Scientist: Which surface of the target does this nanobody cover? The target is the MJ1316 RNA cyclic group end recognition domain-containing protein from Desulfurococcaceae, or possibly one domain of it.

Target sequence: MGRKRGELENWLRRIVFGGFKNNYVIYIRYRTESDEILKPVPGELIIDLRTGYIYTHNEIIPLHRVEEIRDKNNRVLYKRVKNKG

Starting nanobody: EVQLVESGGGLVQPGGSLRLSCAASGRTDRVILMGWYRQAPGKGRELVAGISAFSGNTGYADSVKGRFTISRDNAKNTLYLQMNSLRPEDTAVYYCAFVVALNEDDPTDRKKYWGQGTLVTVSS

Structure prediction before any mutation:
């Protein structure tokens, strides 16, 4: 069973609209020339959330690129579930 | 095709205040994000403050929280940065930036425009 989109959106709304941005880091899929890595986006850099997208000062990130949400102690609070291949 | 002109920089004593302005002209009808950045000598350009054109929600770098306030005047197409309790470490060239959507249906299709910068020097 994959995670439904509502759980991620609920986490993001809690972080951004609940006043807790500086307590969390969002990890997104990010492609370099040779790799795909998890790139951290600290919650304090998020300026807005609109349907389907996260807005930071220099990026607009579709929600499907979010793989994890961690707290500032690096504990995983949300992780995207994928089927085994 | 957006032009941004900053003004309001200058020399100020520690503890003083300045108000920066960023006047925008050209095609500004699809602005989605606006912000102030700064670059101190020998350092990279860093975010100071940002504001959403959609919600008005703001974000600030930790180093300026409680001292700086970003705001906008949509009628004048102008972005402001009120800087209070200035410190020598706030010395930098300050830049405004506007992010403009190129496609109404896809916000990731966008372009970022920069001003030329305005120098703020905080020194006795």
């Amino acid at each position: 069973m994959g995670r439904k989109r509502g759980e991620l959106e609920n986490w993001l709304r809690r972080i951004v609209f609940g006043g807790f941005k500086n307590n969390y880091v969002i990890y997104i899929r990010y492609r370099t020339e040779s790799d795909e890595i998890l790139k951290p986006v600290p919650g304090e850099l998020i300026i807005d959330l609109r349907t389907g997208y996260i807005y930071t000062h220099n990026e607009i990130i579709p929600l499907h690129r979010v793989e994890e949400i961690r707290d500032k102690n690096n504990r995983v609070l949300y992780k995207r579930v994928k089927n085994k291949g | 095709e957006v032009q941004l002109v900053e003004s309001g920089g200058g020399l100020v004593q520690p503890g003083g205040s300045l108000r920066l302005s960023c006047a925008a002209s050209g095609r500004t009808d699809r602005v989605i994000l606006m912000g102030w950045y700064r670059q101190a000598p020998g350092k990279g350009r860093e975010l100071v403050a940002g504001i959403s054109a959609f919600s008005g929600n703001t974000g600030y770098a930790d180093s300026v929280k409680g001292r700086f306030t970003i705001s906008r005047d949509n009628a004048k197409n102008t972005l402001y940065l009120q800087m209070n309790s200035l410190r020598p470490e706030d010395t930098a060239v300050y830049y405004c930036a506007f992010v403009v959507a190129l496609n109404e249906d896809d916000p990731t299709d966008r372009k970022k425009y920069w001003g030329q910068g305005t120098l703020v020097t905080v020194s006795s």

Colleague: It covers a patch of strands carrying Ile47, Asp48, Arg50, Tyr53, Tyr55 and Ile60, plus a loop containing His57. Numbering is sequential along each chain, not an antibody scheme. Every structure and binding outcome here is computed, with nothing measured at the bench. Each step is compared with the incumbent, the best design so far.

Scientist: Is Ile32Glu in the binder something I'd regret ordering?

Colleague: Probably; predicted binding gets worse. Ile32 in CDR1 grazes target Tyr55 and Ile60. The variant has no reliable pose, but a charge plausibly suits that hydrophobic patch poorly.

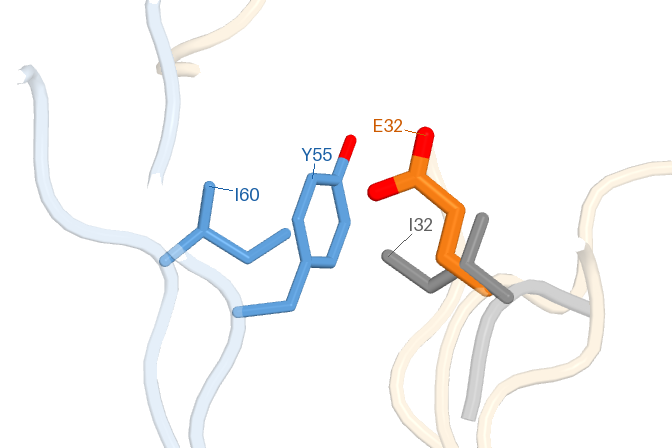
Ile32Glu beside target Tyr55 and Ile60, with the old side chain gray, the new one orange and target residues blue. Throughout, dashed lines are the polar contacts of just the one model drawn; the text counts only contacts that most of the models share.

Scientist: Is Ala53Val/Phe54Arg/Asn57Ser/Lys112Arg tolerated without loss of affinity?

Colleague: No, predicted affinity drops. In the incumbent's CDR2, Phe54 rests against target Arg50 and Tyr55, and Asn57 hydrogen-bonds to the target's Ile47 backbone. The new contacts are uncertain, and no single substitution can be blamed.

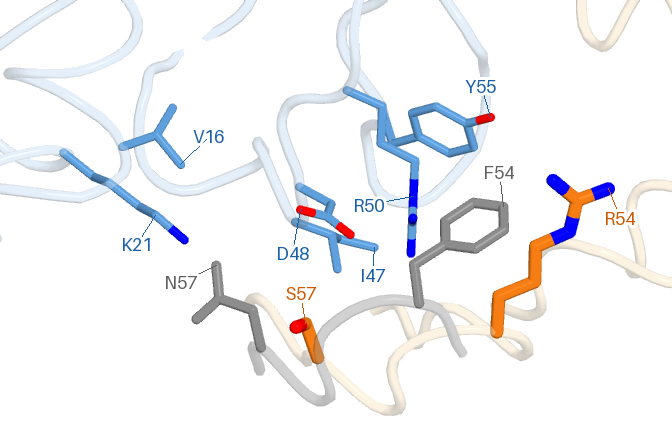
Asn57Ser and Phe54Arg near target Ile47, Asp48, Arg50 and Tyr55.

Scientist: Does Phe54Arg/Ala101Pro/Arg110Phe/Lys112Arg favour or disfavour binding?

Colleague: It is predicted to disfavour binding. Besides replacing Phe54, it alters CDR3, where Arg110 and Lys112 hydrogen-bond to the target backbone at Asn58 and His57 respectively. With no dependable pose, the cause stays open.

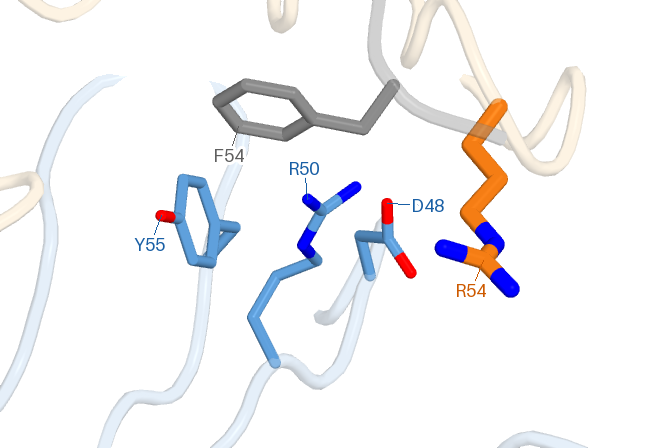
Phe54Arg near target Asp48, Arg50 and Tyr55.

Scientist: Would I regret ordering Phe54Lys alone?

Colleague: Probably; modelled binding weakens. Its placement is unclear, but I infer that trading a ring for a positive charge beside target Arg50 sacrifices packing and adds repulsion.

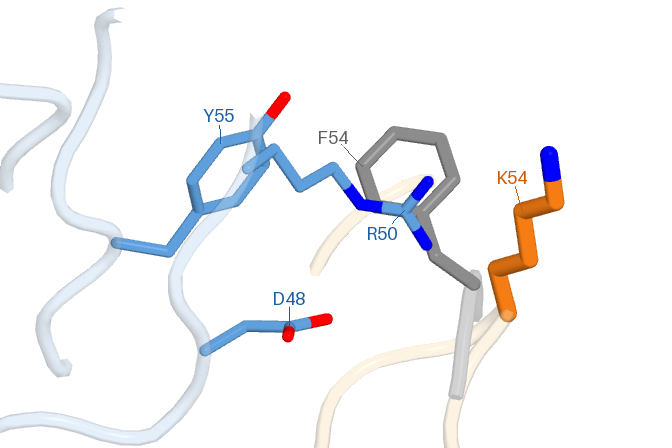
Phe54Lys near target Asp48, Arg50 and Tyr55.

Scientist: Is Ile51Val/Ser52Asp/Phe54Glu/Thr108Ser tolerated?

Colleague: No, computed affinity falls. Binder Ser52 hydrogen-bonds to target Asp48, and Thr108 lies against target Tyr53 and Ile60. New carboxylates near Asp48 could repel it, though the variant's geometry is too uncertain to say.

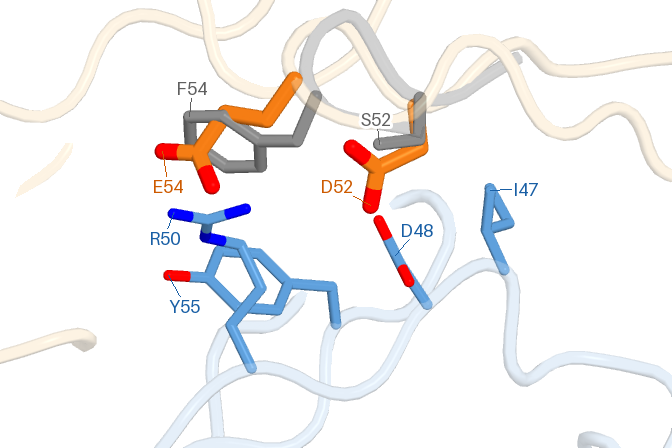
Ser52Asp and Phe54Glu overlaid on the earlier design's pose, near target Ile47, Asp48, Arg50 and Tyr55.

Scientist: Comment on how Ile51Thr/Arg110Leu affects binding.

Colleague: It disfavours predicted binding. Binder Ile51 only brushes target Ile47. Leucine at 110 cannot make arginine's side-chain hydrogen bond, but the pose is unresolved and either substitution could be responsible.

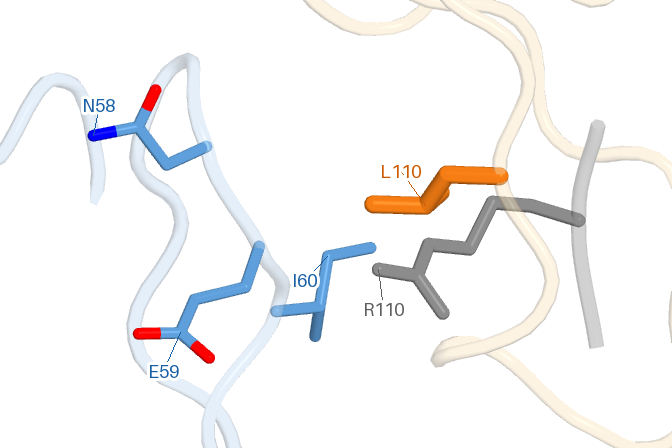
Arg110Leu near target Asn58, Glu59 and Ile60.

Scientist: Is Gly50Tyr/Phe54Leu an order I'd regret?

Colleague: Not really; predicted binding is about unchanged. Binder Gly50 skims target Ile47. Leucine keeps position 54 hydrophobic, which may suffice, but there is no trustworthy pose, and the substitutions could offset each other.

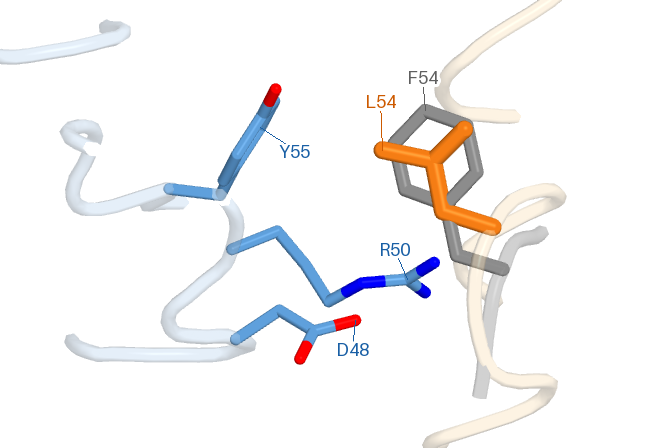
Phe54Leu near target Asp48, Arg50 and Tyr55.

Scientist: Is Asn57Met/Thr108Leu/Arg110Lys/Lys112Asn tolerated?

Colleague: Yes, with modelled affinity roughly level. All these binder positions touch the target in the incumbent, so their original side chains may be replaceable. What the new ones touch is uncertain.

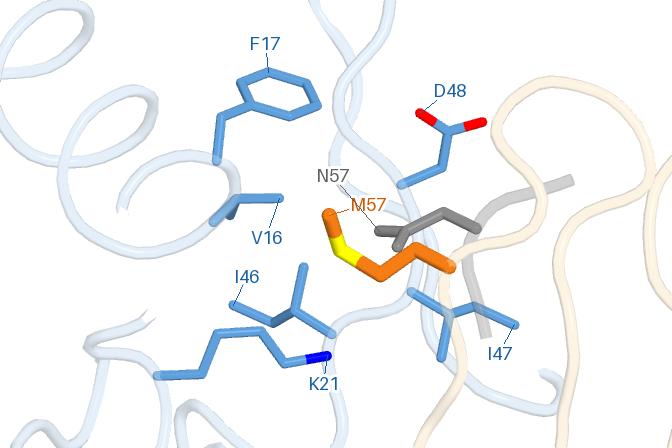
Asn57Met near target Phe17, Lys21, Ile47 and Asp48.

Scientist: Does Ser52Leu/Thr108His favour binding or disfavour it?

Colleague: The prediction disfavours it. Leucine lacks the hydroxyl that Ser52 offers target Asp48, and histidine adds bulk beside target Tyr53 and Ile60. Either might matter; the variant cannot be placed reliably.

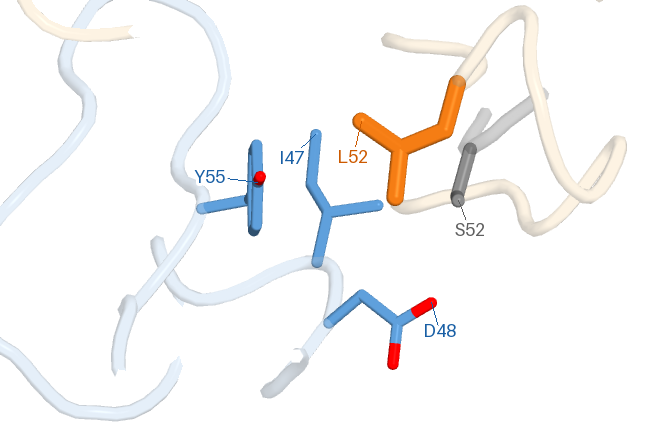
Ser52Leu near target Ile47, Asp48 and Tyr55.

Scientist: Would I regret Thr58Tyr?

Colleague: Not really; expected binding stays about the same. Thr58 in CDR2 makes only glancing contact with target Lys21, so its side chain may matter little. The tyrosine's contacts are unresolved.

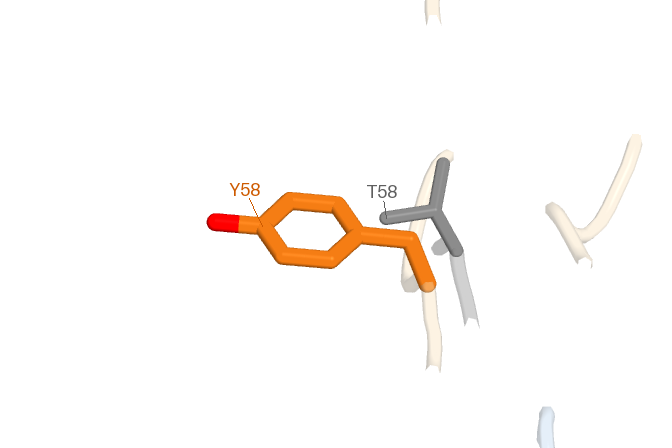
Thr58Tyr, with no target residue close enough to be drawn.

Scientist: Does affinity survive Phe54Met/Ser55Asp/Asn57Ser/Arg110His?

Colleague: No, some predicted affinity is lost. Binder Ser55 also hydrogen-bonds to target Asp48, so aspartate there would bring like charges together. That is only one candidate, since the other substitutions also alter contacting residues and no clear pose emerges.

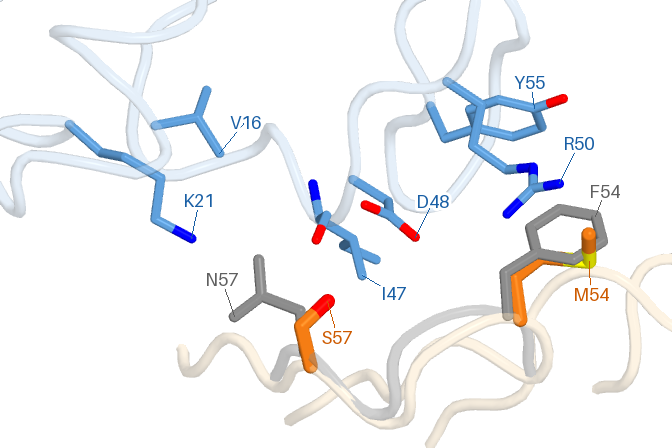
Asn57Ser and Phe54Met overlaid on the earlier design's pose, near target Ile47, Asp48, Arg50 and Tyr55.

Scientist: Comment on Pro107Ile and binding.

Colleague: It disfavours binding in the model. Pro107 in CDR3 nestles against target Tyr53, Tyr55 and Ile60. Isoleucine is hydrophobic too, so proline's shape or backbone restraint probably matters, although the variant's pose is doubtful.

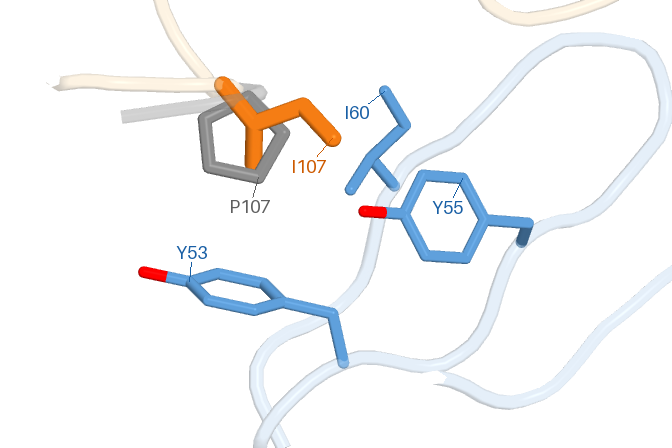
Pro107Ile overlaid on the earlier design's pose, near target Tyr53, Tyr55 and Ile60.

Scientist: Is Gly59Ala something I'd regret?

Colleague: No, it greatly improves predicted binding and becomes the incumbent. Gly59 in CDR2 has no consistent target contact, whereas alanine packs against target Ile47. The methyl may fill a small gap, or steady a backbone that glycine leaves flexible.

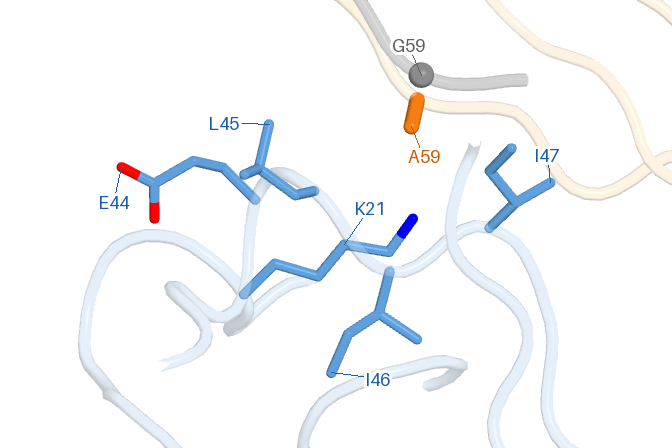
Gly59Ala near target Lys21, Glu44, Ile46 and Ile47.

Scientist: On that background, is Gly50Ala/Asn57Arg/Thr58Tyr/Arg110Phe tolerated?

Colleague: Yes, and predicted affinity even improves, so all four carry forward. Binder Ala50 now presses on target Ile47, and Phe110 on target Ile60, which Arg110 only brushes in the Gly59Ala design. Arg57 keeps asparagine's contact with target Phe17 but loses its bond to the Ile47 backbone. Position 58 retains a backbone hydrogen bond to target Lys21. Meanwhile, Ala59 loosens from Ile47, and binder Lys65 loses a hydrogen bond to target Asn22. Added hydrophobic packing may outweigh those losses, but no substitution earns the credit alone.

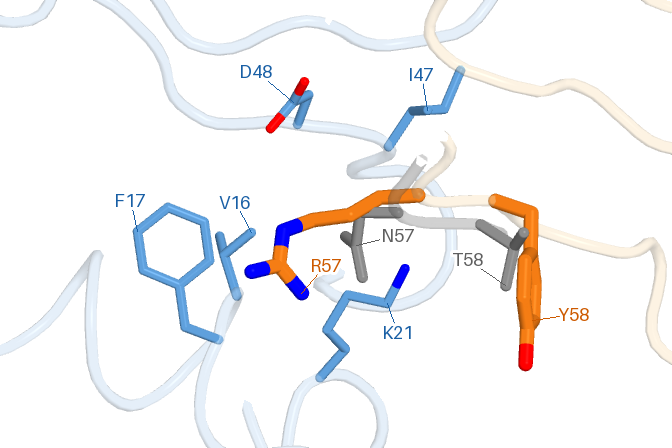
Asn57Arg and Thr58Tyr near target Phe17, Lys21, Ile47 and Asp48.

Scientist: Does Leu33Val/Ala59Lys favour or disfavour binding?

Colleague: It disfavours computed binding. Leu33 in CDR1 sits against target Ile47 and Tyr55, while the shorter valine makes only faint contacts. Lys59 reaches target Glu44 and Leu45, hydrogen-bonding to the Glu44 backbone. However, binder Tyr37 loses its bond to the target's His57 backbone, and Tyr58 its bond to Lys21, suggesting a shifted interface.

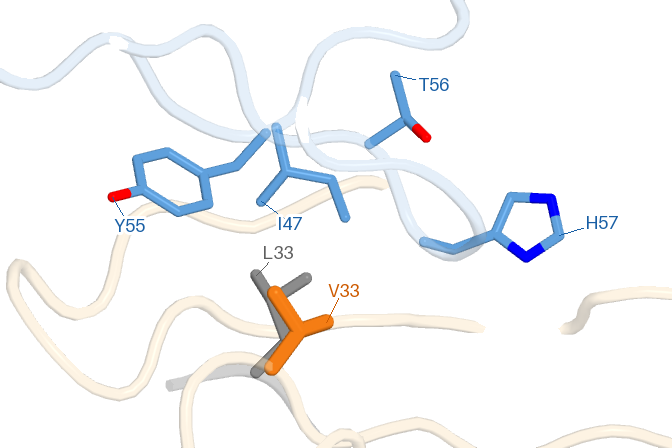
Leu33Val near target Ile47, Tyr55, Thr56 and His57.

Scientist: Would I regret ordering Phe54Asp/Thr108Ile?

Colleague: Very probably; predicted binding is far worse, with no credible pose. Aspartate removes the ring lying on target Arg50 and Tyr55 and puts negative charge near Asp48. Isoleucine at 108, beside target Tyr53 and Ile60, may contribute too.

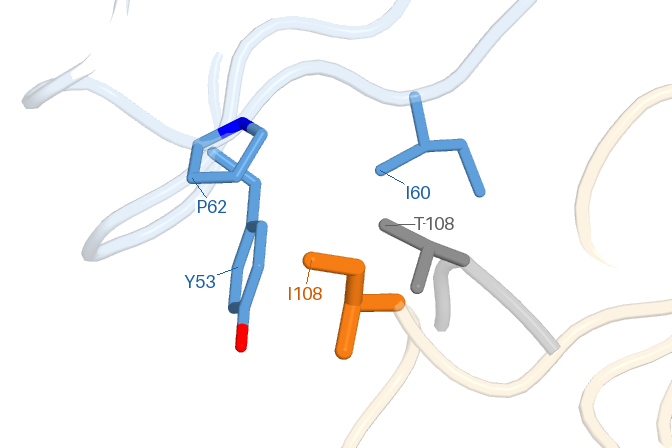
Thr108Ile near target Tyr53, Ile60 and Pro62.

Scientist: Is Ala59Gly/Lys112Arg tolerated?

Colleague: Yes, predicted affinity is about unchanged, and the incumbent stays. Arg112 keeps lysine's bond to the target's His57 backbone, though binder Tyr58 loses its bond to target Lys21. Both residues at 59 merely graze target Ile47. Perhaps the methyl matters less now that Ala50 packs there.

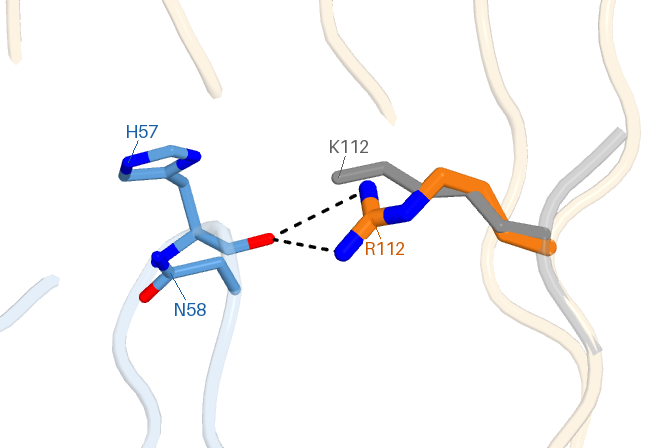
Lys112Arg near target His57 and Asn58.

Scientist: Comment on Leu33Val by itself.

Colleague: It neither favours nor disfavours predicted binding appreciably, so it is not kept. Valine holds on to target Ile47 but lets go of Tyr55. This points to Lys59 as the likelier problem in the earlier pair.

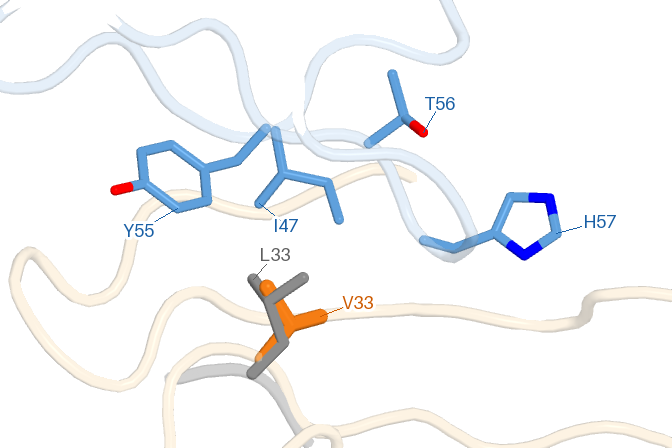
Leu33Val near target Ile47, Tyr55, Thr56 and His57.

Scientist: Is Leu33Val/Val99Ser something I'd regret ordering?

Colleague: No, it improves predicted binding and becomes the incumbent. Val33 now packs against target Tyr55 instead of Ile47. Ser99 in CDR3 lightly touches target His57, where Val99 has no consistent contact. Since Leu33Val alone is neutral, serine seems to make the difference, at least alongside Val33. Its faint contact doesn't explain why.

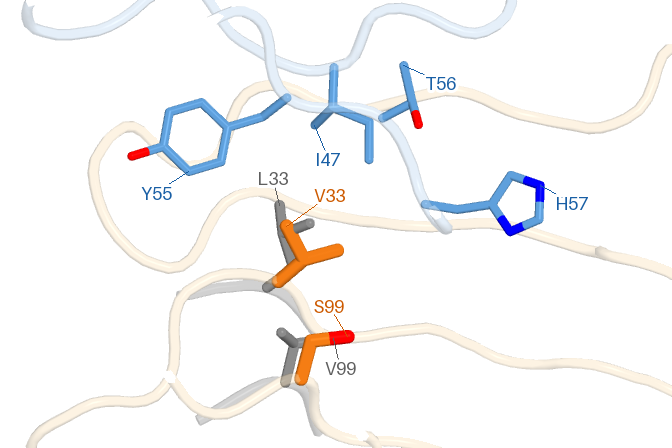
Leu33Val and Val99Ser near target Ile47, Tyr55, Thr56 and His57.

Scientist: Which design is best overall?

Colleague: That one, carrying Leu33Val/Gly50Ala/Asn57Arg/Thr58Tyr/Gly59Ala/Val99Ser/Arg110Phe. It is predicted to bind far better than the start, though confidence in its interface is only moderate.

Final nanobody: EVQLVESGGGLVQPGGSLRLSCAASGRTDRVIVMGWYRQAPGKGRELVAAISAFSGRYAYADSVKGRFTISRDNAKNTLYLQMNSLRPEDTAVYYCAFSVALNEDDPTDFKKYWGQGTLVTVSS

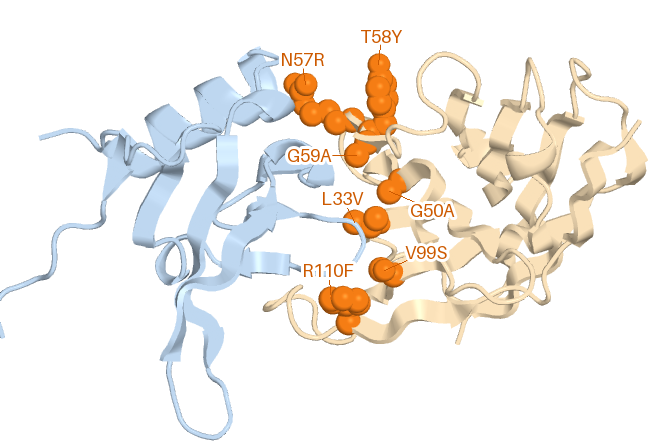
The whole final complex, with the target pale blue, the binder pale orange and side chains that differ from the start as orange spheres.

Scientist: So what does this target want from a binder?

Colleague: The predictions favour hydrophobic cover for the target's Tyr53, Tyr55 and Ile60, supplied by binder Ile32, Val33, Pro107, Thr108 and Phe110, with Phe54 lying on target Arg50 and Tyr55. Near target Ile47, they favour alanine at binder 59, and the best design has another at 50.

Polar partners complete the modelled interface. Binder Ser52 and Ser55 offer hydroxyls to target Asp48. Framework Tyr37 and a basic residue at 112 hydrogen-bond to the target's His57 backbone, with binder Leu47 against that histidine and a small serine at 99 nearby. At the edge, binder Arg57 meets target Phe17, and the Tyr58 backbone bonds to target Lys21.

The predictions argue against glutamate at binder 32, charge at 54 and isoleucine in place of Pro107. On weaker evidence from combined substitutions, they also discourage lysine at 59 and replacing the serines that face target Asp48.